Stepwise side-chain changes in a nanobody against the bacterial plasmid maintenance system killer protein

The target is the plasmid maintenance system killer protein from Bacteria.

Target sequence: MDVTFRTRRLQRNFEKSERAIRQWGKDVARKYITRVTQLHAVPDFQTAGKIRAMKLHRLKGDKQGRWSIHLTGRWRLIVTEGSSEEHVVIEEVSNHYDQ

Starting nanobody sequence: QVQLQESGGGLEQPGGSLRLSCATSGVISRIIAVGWYRQAPGKQRELVATFLGRSLKEYADFVEGRFTISRDNAKNTVYLQMNGLRPEDTAVYYCHAEAFNRALGAFPDYWGQGTQVTVSS

The predicted pose of the binder on its target:
């Protein structure tokens, strides 16, 4: 997919693993980099939905069209559809999304 | 869809060095992990070092800073620089990749043929 980042920090954390480790610890950083790399490699959201380890699903009642991707434990990667179903926007990494 | 070809194995003395190379070909843009595993006689295949995505490197604990993984994206080649070789490093070393297969909708593993590394005791 075409992958873009909501913030420069999210982009730098993908590009430089040391930055991600400082912010989220080794395990979350590793999963974040893995998930973003997987999103680059798949063609669209439908194909991403077939990757069982992602547990990709829409956030219930969300008017912003946000999707949740599993990282580890309670940690989630939140994404949205960009300009098309072949474009994903990386929105945030959070441990408070339990949906 | 991904092919892997290792080279650079051989016989070395303790404390010596070797550089392994892995040429990658096929649908390289779909590679999500690429690196090295090894298998000694009577042991299970084990991770040595890997790239996850573009920049994250991971090493097994037994590497102890002696090996360095690197890549040349222009040549689609991944390297393992092995320094401070020990007899217990004797194994067949395999290049490994995990890559998206569009027909399967999955990320299968791809393996090279292996290259023998022997460190004399």

Every structure and every shift in binding described here was computed, and none has been checked by experiment. Residues are numbered sequentially along each chain.

The first variant carries R30S in CDR1 and L56F in CDR2. In the starting design, binder Arg30 only grazes target Ala41, while Leu56 lies against target Ser17, Arg30 and Ile33. As a result of R30S and L56F, predicted affinity increases. Ser30 still only grazes Ala41, but Phe56 now also reaches Ile21 and Ala29. The broader aromatic side chain may contribute by covering more of the helical surface, though the two changes are not separated. Both are carried forward in the new parent.

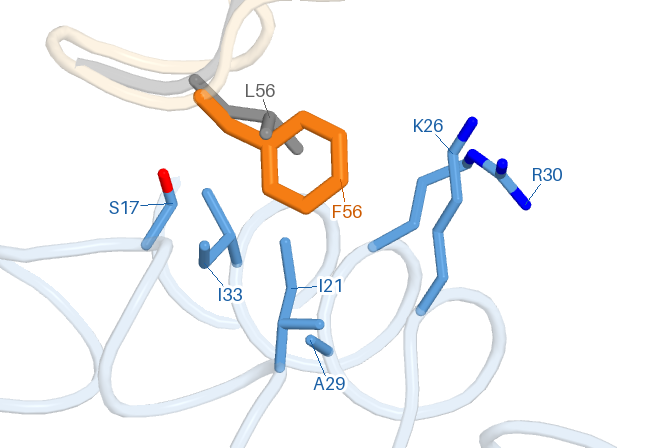
Close-up of L56F, with the old side chain in gray, the new one in orange and target residues Ser17, Ile21, Lys26, Ala29, Arg30 and Ile33 in blue. Throughout, dashed lines are the polar contacts of just the one model drawn; a bond that most other predictions lack is treated as absent in the text.

The next variant combines L52G and F56L in CDR2 with F100L in CDR3. In the parent, Leu52 contacts target Arg30, Phe56 has the contacts just described, and Phe100 sits against Ala41, Val42, Pro43 and Thr47. L52G, F56L and F100L together: a far worse binder, by prediction. The modelled pose shifts. Gly52 merely grazes Thr37, Leu56 moves to Phe14 and Glu15, and Leu100 keeps only Val42. Ser55 also loses its side-chain hydrogen bond to the backbone of Glu15. Losing hydrophobic bulk at three positions probably loosens the fit, but no single change can be blamed. The parent stays.

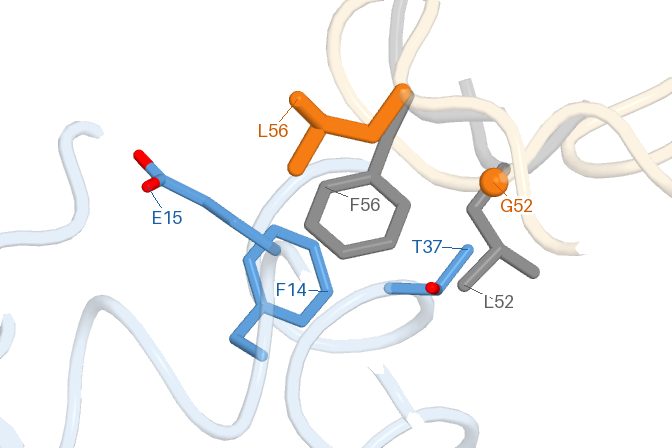
Close-up of L52G and F56L, with the old binder laid onto the new pose and target residues Phe14, Glu15 and Thr37 shown.

S30R in CDR1 and R102Q in CDR3 are tested together. Ser30 grazes target Ala41, and binder Arg102 rests on Pro43. Model output for S30R and R102Q: essentially unaltered binding to the target. Arg30 again grazes Ala41, and Gln102 has only a slight contact with Pro43. Neither side chain appears to contribute much, although offsetting effects cannot be excluded. The parent is unchanged.

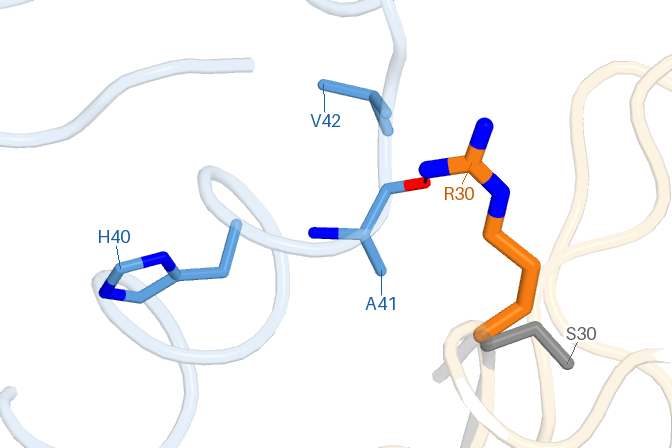
Close-up of S30R beside target residues His40, Ala41 and Val42.

R54I changes a CDR2 residue that has no lasting contact with the target. As a result of R54I, predicted affinity increases. Ile54 has no lasting contact either, so the contacts do not explain the gain. One possibility is that removing a positive charge helps near a target surface that itself contains Lys16, Lys26 and Arg30. Ile54 enters the parent.

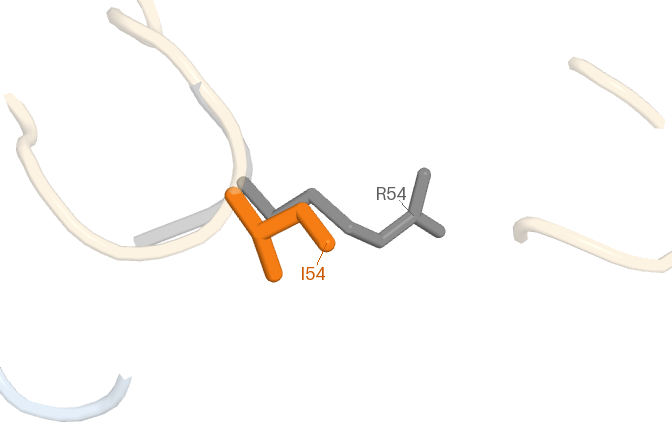
Close-up of R54I, where no target residue is close enough to be drawn.

A triple variant brings together S30V in CDR1, L52Y in CDR2 and F107S in CDR3. In the parent, Ser30 grazes target Ala41, Leu52 contacts Arg30 and Thr34, and Phe107 lies against Gln38, Val42 and Ile51. S30V, L52Y and F107S together: a far worse binder in the model. No reliable placement on the target emerges, so there are no new contacts to interpret. Replacing Phe107 with small, polar serine removes a hydrophobic anchor and may be part of the cause, but the changes are not separated. The parent stays.

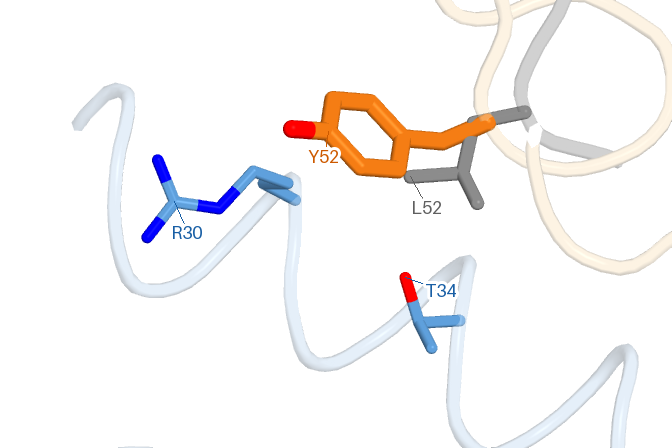
Close-up of L52Y with target residues Arg30 and Thr34.

L52E tests the same CDR2 position alone, where Leu52 contacts target Arg30 and Thr34. Model output for L52E: impaired binding to the target. This happens even though Glu52 forms a salt bridge with Arg30 and a hydrogen bond with Thr34, and Ile54 gains contact with Phe14. The cost of stripping water from a charged side chain may outweigh these new interactions. Leu52 is retained.

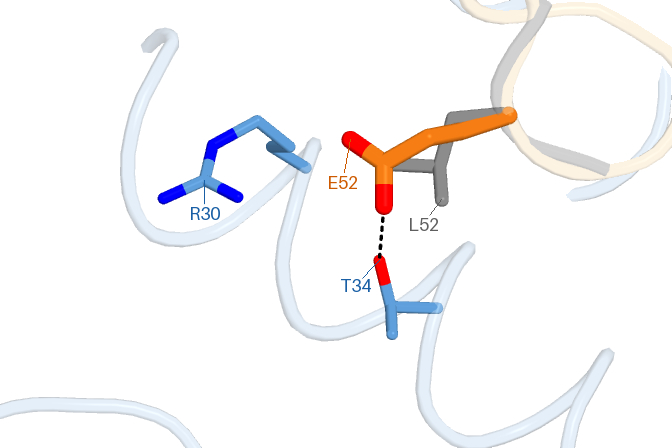
Close-up of L52E with target residues Arg30 and Thr34.

L52I, also made alone, keeps the side chain hydrophobic and moves its branch closer to the backbone. The starting contacts are again target Arg30 and Thr34. As a result of L52I, predicted affinity increases. Ile52 keeps both contacts, while its neighbors gain some: Ile54 meets Phe14, and Ser55 meets Lys16 and Ser17. The different branching may favor a loop shape that brings these neighbors closer. Ile52 joins the parent.

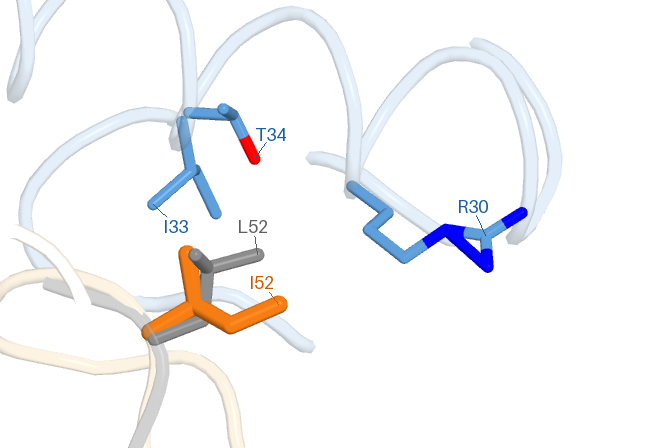
Close-up of L52I with target residues Arg30, Ile33 and Thr34.

The following variant joins K57I in CDR2 with G105E and P108A in CDR3. Lys57 and Pro108 have no lasting target contact, and Gly105 only grazes target Lys50 and Ile51. K57I, G105E and P108A together: a better binder, as predicted. Glu105 now packs against Lys50 and forms a salt bridge with it, while Ile57 and Ala108 remain without lasting contacts. Phe107 also gains Ala41. The pairing of opposite charges is a plausible source of the gain, but the other two changes may contribute. All three pass into the parent.

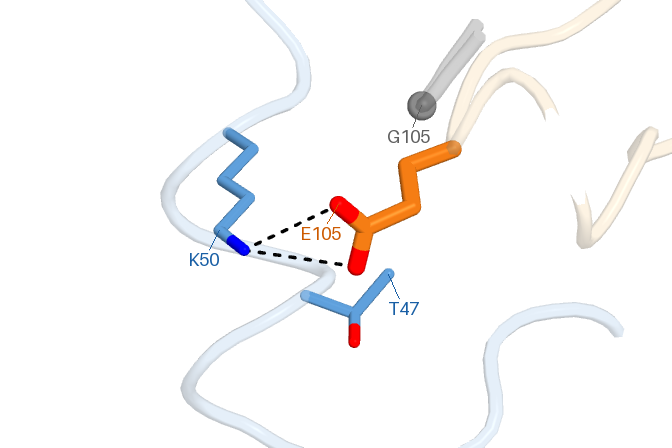
Close-up of G105E with target residues Thr47 and Lys50.

I54Q replaces the CDR2 isoleucine that now touches target Phe14. Model output for I54Q: binding to the target about the same. Gln54 loses the Phe14 contact, and Ser55 no longer packs against Ser17. A single hydrophobic contact here may be worth little; glutamine, like isoleucine, is uncharged. Ile54 stays in the parent.

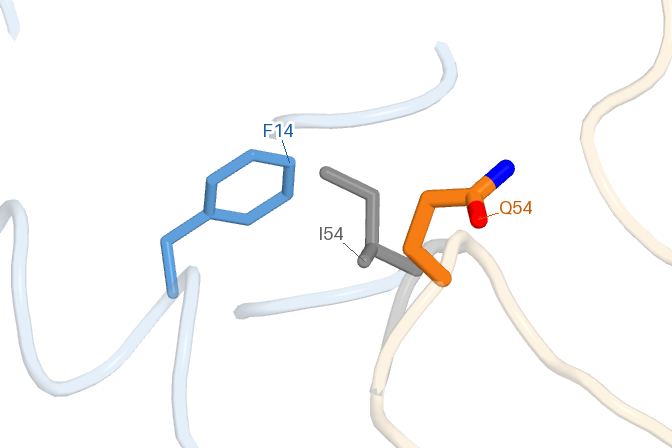
Close-up of I54Q with target residue Phe14.

S55L in CDR2 is paired with F107L in CDR3. The Ser55 side chain hydrogen-bonds to the backbone of target Phe14 and Ser17, its own backbone also bonds to Ser17, and it packs against Lys16 and Ser17. Phe107 covers Gln38, Ala41, Val42 and Ile51. As a result of S55L and F107L, predicted affinity decreases sharply. Leu55 merely grazes Glu15, and Leu107 keeps only Gln38 and Ile51. New contacts from Ile32, Ile52 and Glu58 do not compensate. The leucine side chain cannot hydrogen-bond, which may matter at position 55, but the pair leaves the blame shared. The parent stays.

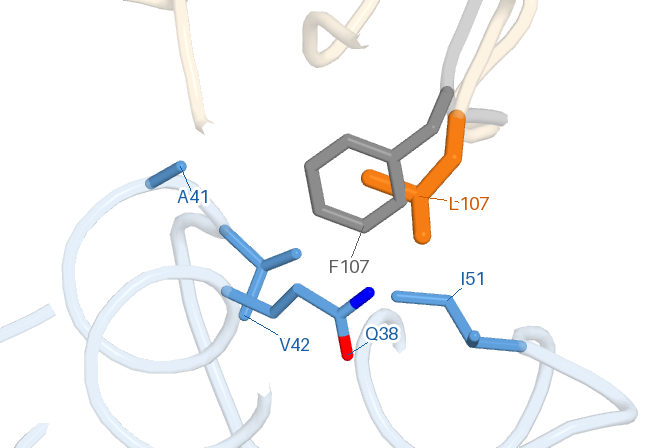
Close-up of F107L with target residues Gln38, Ala41, Val42 and Ile51.

Another triple variant has I32G in CDR1 with G53H and F56E in CDR2. Ile32 packs against target Thr37 and Gln38, Gly53 grazes Ile33 and Thr37, and Phe56 spans Ser17, Ile21, Lys26, Ala29, Arg30 and Ile33. I32G, G53H and F56E together: a far worse binder, according to the model. No dependable pose results, so new contacts cannot be described. The loss of two hydrophobic side chains is a likely factor, though the changes are not isolated. The parent is kept.

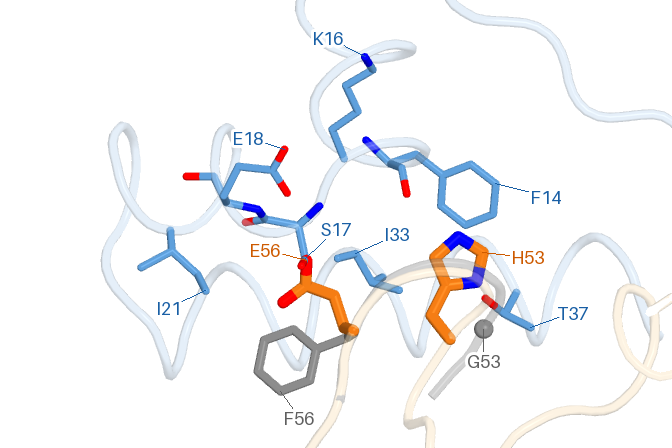
Close-up of G53H and F56E, with the variant laid onto the earlier design's pose near target residues Phe14, Lys16, Ser17, Glu18, Ile21, Ile33 and Thr37.

I52L and F56Y in CDR2 are combined with F107S in CDR3. The parent residues contact target Arg30 and Thr34 from Ile52, the six-residue helical patch from Phe56, and Gln38, Ala41, Val42 and Ile51 from Phe107. Model output for I52L, F56Y and F107S: impaired binding to the target. Leu52 loses Thr34, Tyr56 loses only Ala29, and Ser107 makes no lasting contact. Phe100 also withdraws from Ala41 and Pro43. Serine is too small and polar to replace the phenylalanine surface, a probable but unisolated cause. The parent stays.

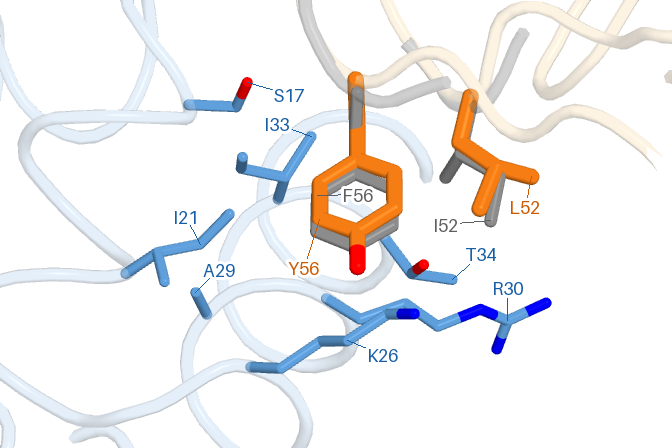
Close-up of I52L and F56Y with target residues Ser17, Ile21, Lys26, Ala29, Arg30, Ile33 and Thr34.

A106V enlarges a CDR3 side chain that only grazes target Ile51. As a result of A106V, predicted affinity holds at about the same level. Val106 has no lasting contact, and Phe100 loses Ala41. The original contact was slight, so its loss may cost little. Ala106 remains.

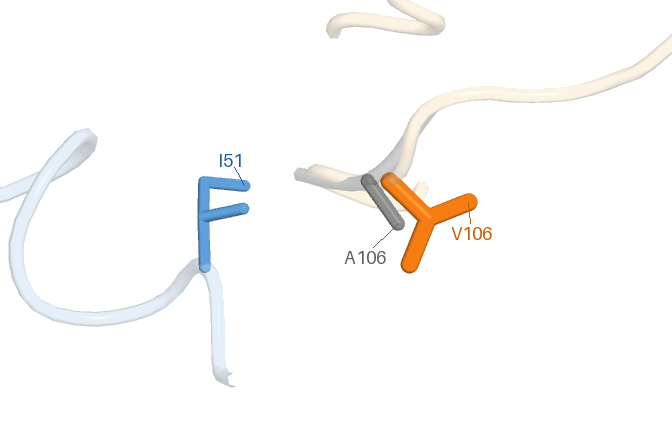
Close-up of A106V with target residue Ile51.

S55N in CDR2 is tested with F107H in CDR3. Ser55 starts with its hydrogen bonds to target Phe14 and Ser17, and Phe107 with its four-residue contact surface. S55N and F107H together: a far worse binder, by computation. The Asn55 side chain bonds instead to the backbone of Glu15, while His107 keeps only Gln38 and Ile51. Glu98 gains a hydrogen bond with Gln38. Asparagine is polar but larger than serine, and may not fit the same bonding arrangement; the histidine change may also contribute. The parent stays.

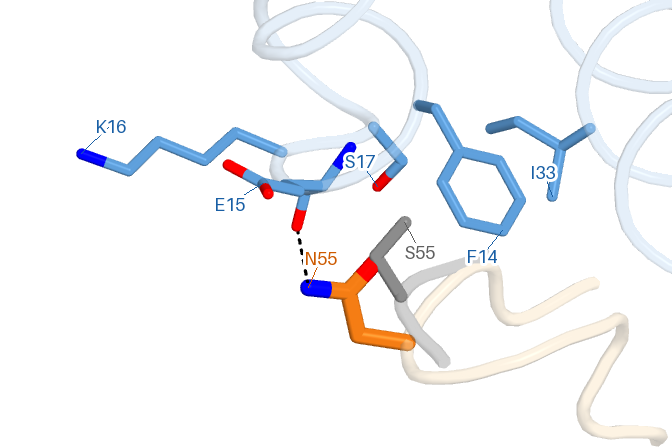
Close-up of S55N with target residues Phe14, Glu15, Lys16, Ser17 and Ile33.

F56L is now made alone, against the same six-residue patch. Model output for F56L: nearly unaltered binding to the target. Leu56 gives up Ile21, Lys26 and Ala29 but keeps Ser17, Arg30 and Ile33, and Glu58 gains packing against Arg30. A smaller hydrophobic side chain may suffice here. Phe56 is retained.

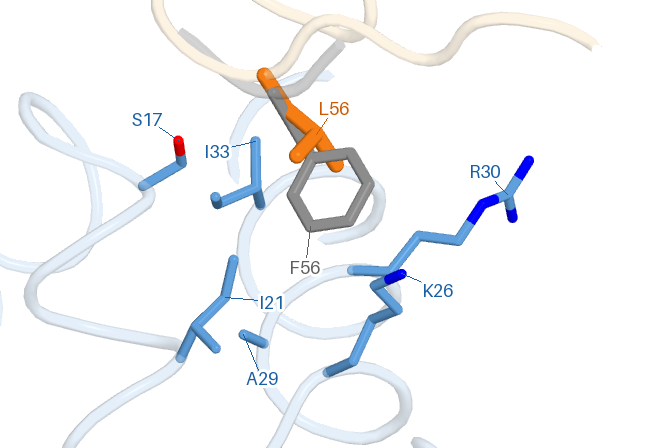
Close-up of F56L with target residues Ser17, Ile21, Lys26, Ala29, Arg30 and Ile33.

I32W in CDR1 is joined to S55Y in CDR2. Ile32 contacts target Thr37 and Gln38, and Ser55 has the hydrogen bonds to Phe14 and Ser17. As a result of I32W and S55Y, predicted affinity decreases sharply. Trp32 adds Thr34, but Tyr55 packs against Phe14 and Glu15 without the serine's hydrogen bonds, and Phe56 loses Ile21, Lys26 and Ala29. Tyrosine's bulk may displace the loop, although the tryptophan could share responsibility. The parent stays.

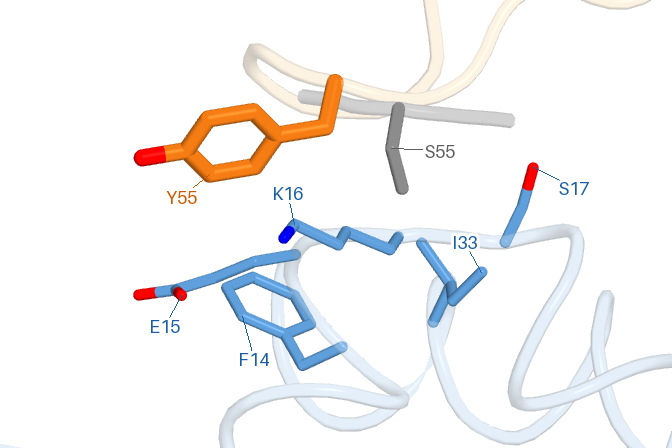
Close-up of S55Y with target residues Phe14, Glu15, Lys16, Ser17 and Ile33.

F56W in CDR2 accompanies F100Y in CDR3. Phe56 covers its six-residue patch, and Phe100 contacts target Ala41, Val42, Pro43 and Thr47. F56W and F100Y together: no appreciable change in predicted binding. Trp56 keeps all six contacts, Tyr100 loses only Ala41, and Glu105 no longer packs against Lys50. Both replacements remain aromatic, which may preserve most of the surface. Neither is adopted.

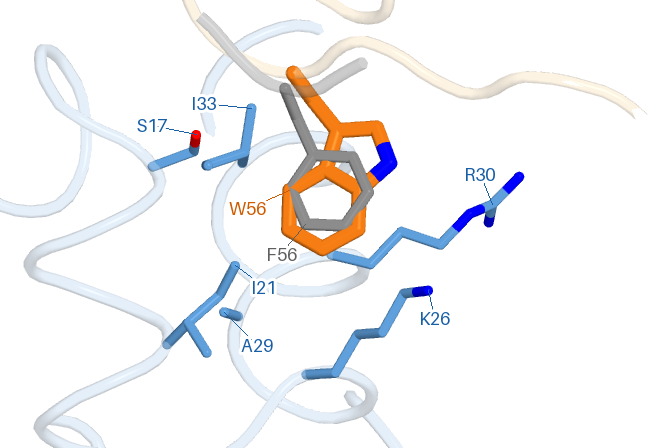
Close-up of F56W with target residues Ser17, Ile21, Lys26, Ala29, Arg30 and Ile33.

The best design overall is therefore the parent established with K57I, G105E and P108A. It also carries R30S, L52I, R54I and L56F, and is predicted to bind far better than the starting nanobody.

Best design sequence: QVQLQESGGGLEQPGGSLRLSCATSGVISSIIAVGWYRQAPGKQRELVATFIGISFIEYADFVEGRFTISRDNAKNTVYLQMNGLRPEDTAVYYCHAEAFNRALEAFADYWGQGTQVTVSS

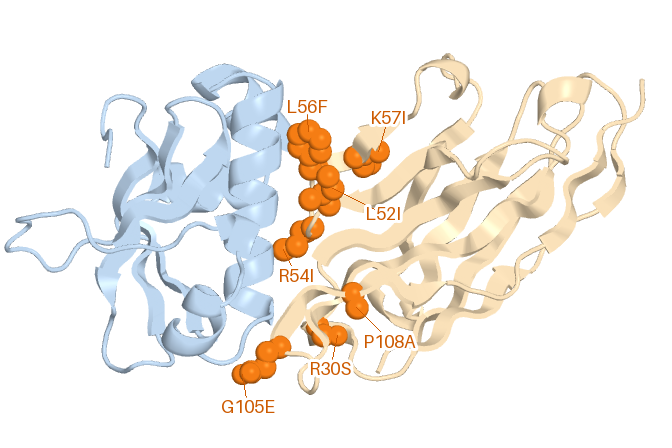
The whole final complex, with the target in pale blue, the binder in pale orange and the side chains that differ from the start as orange spheres.

The predictions favor a binder that sets a hydrophobic surface against the target's helices and adds polar contacts at particular points. At position 52, a compact hydrophobic side chain suits Arg30 and Thr34: isoleucine improves on leucine, while glutamate is worse despite its salt bridge. Position 56 favors a hydrophobic side chain over Ser17, Arg30 and Ile33, but does not demand phenylalanine, since leucine alone performs about equally. Tryptophan is also tolerated in combination.

Serine at 55 is best kept for its hydrogen bonds to Phe14 and Ser17. Leucine, asparagine and tyrosine all accompany large predicted losses, though never alone. Phe107 likewise deserves caution: serine, leucine and histidine appear only in weaker combinations. Ile32 and Phe100 complete the hydrophobic contacts; their individual importance is unresolved, and tyrosine at 100 is tolerated alongside F56W.

Glutamate at 105 is a reasonable match for Lys50, although its benefit is not isolated. Glu58 forms a salt bridge with target Arg30 and is never varied. At 54, an uncharged residue is favored over arginine. Positions 30, 102 and 106 seem to offer less leverage. Above all, the predictions advise against trading hydrophobic contact surface for small or charged side chains, or crowding Ser55, merely to gain a new contact elsewhere.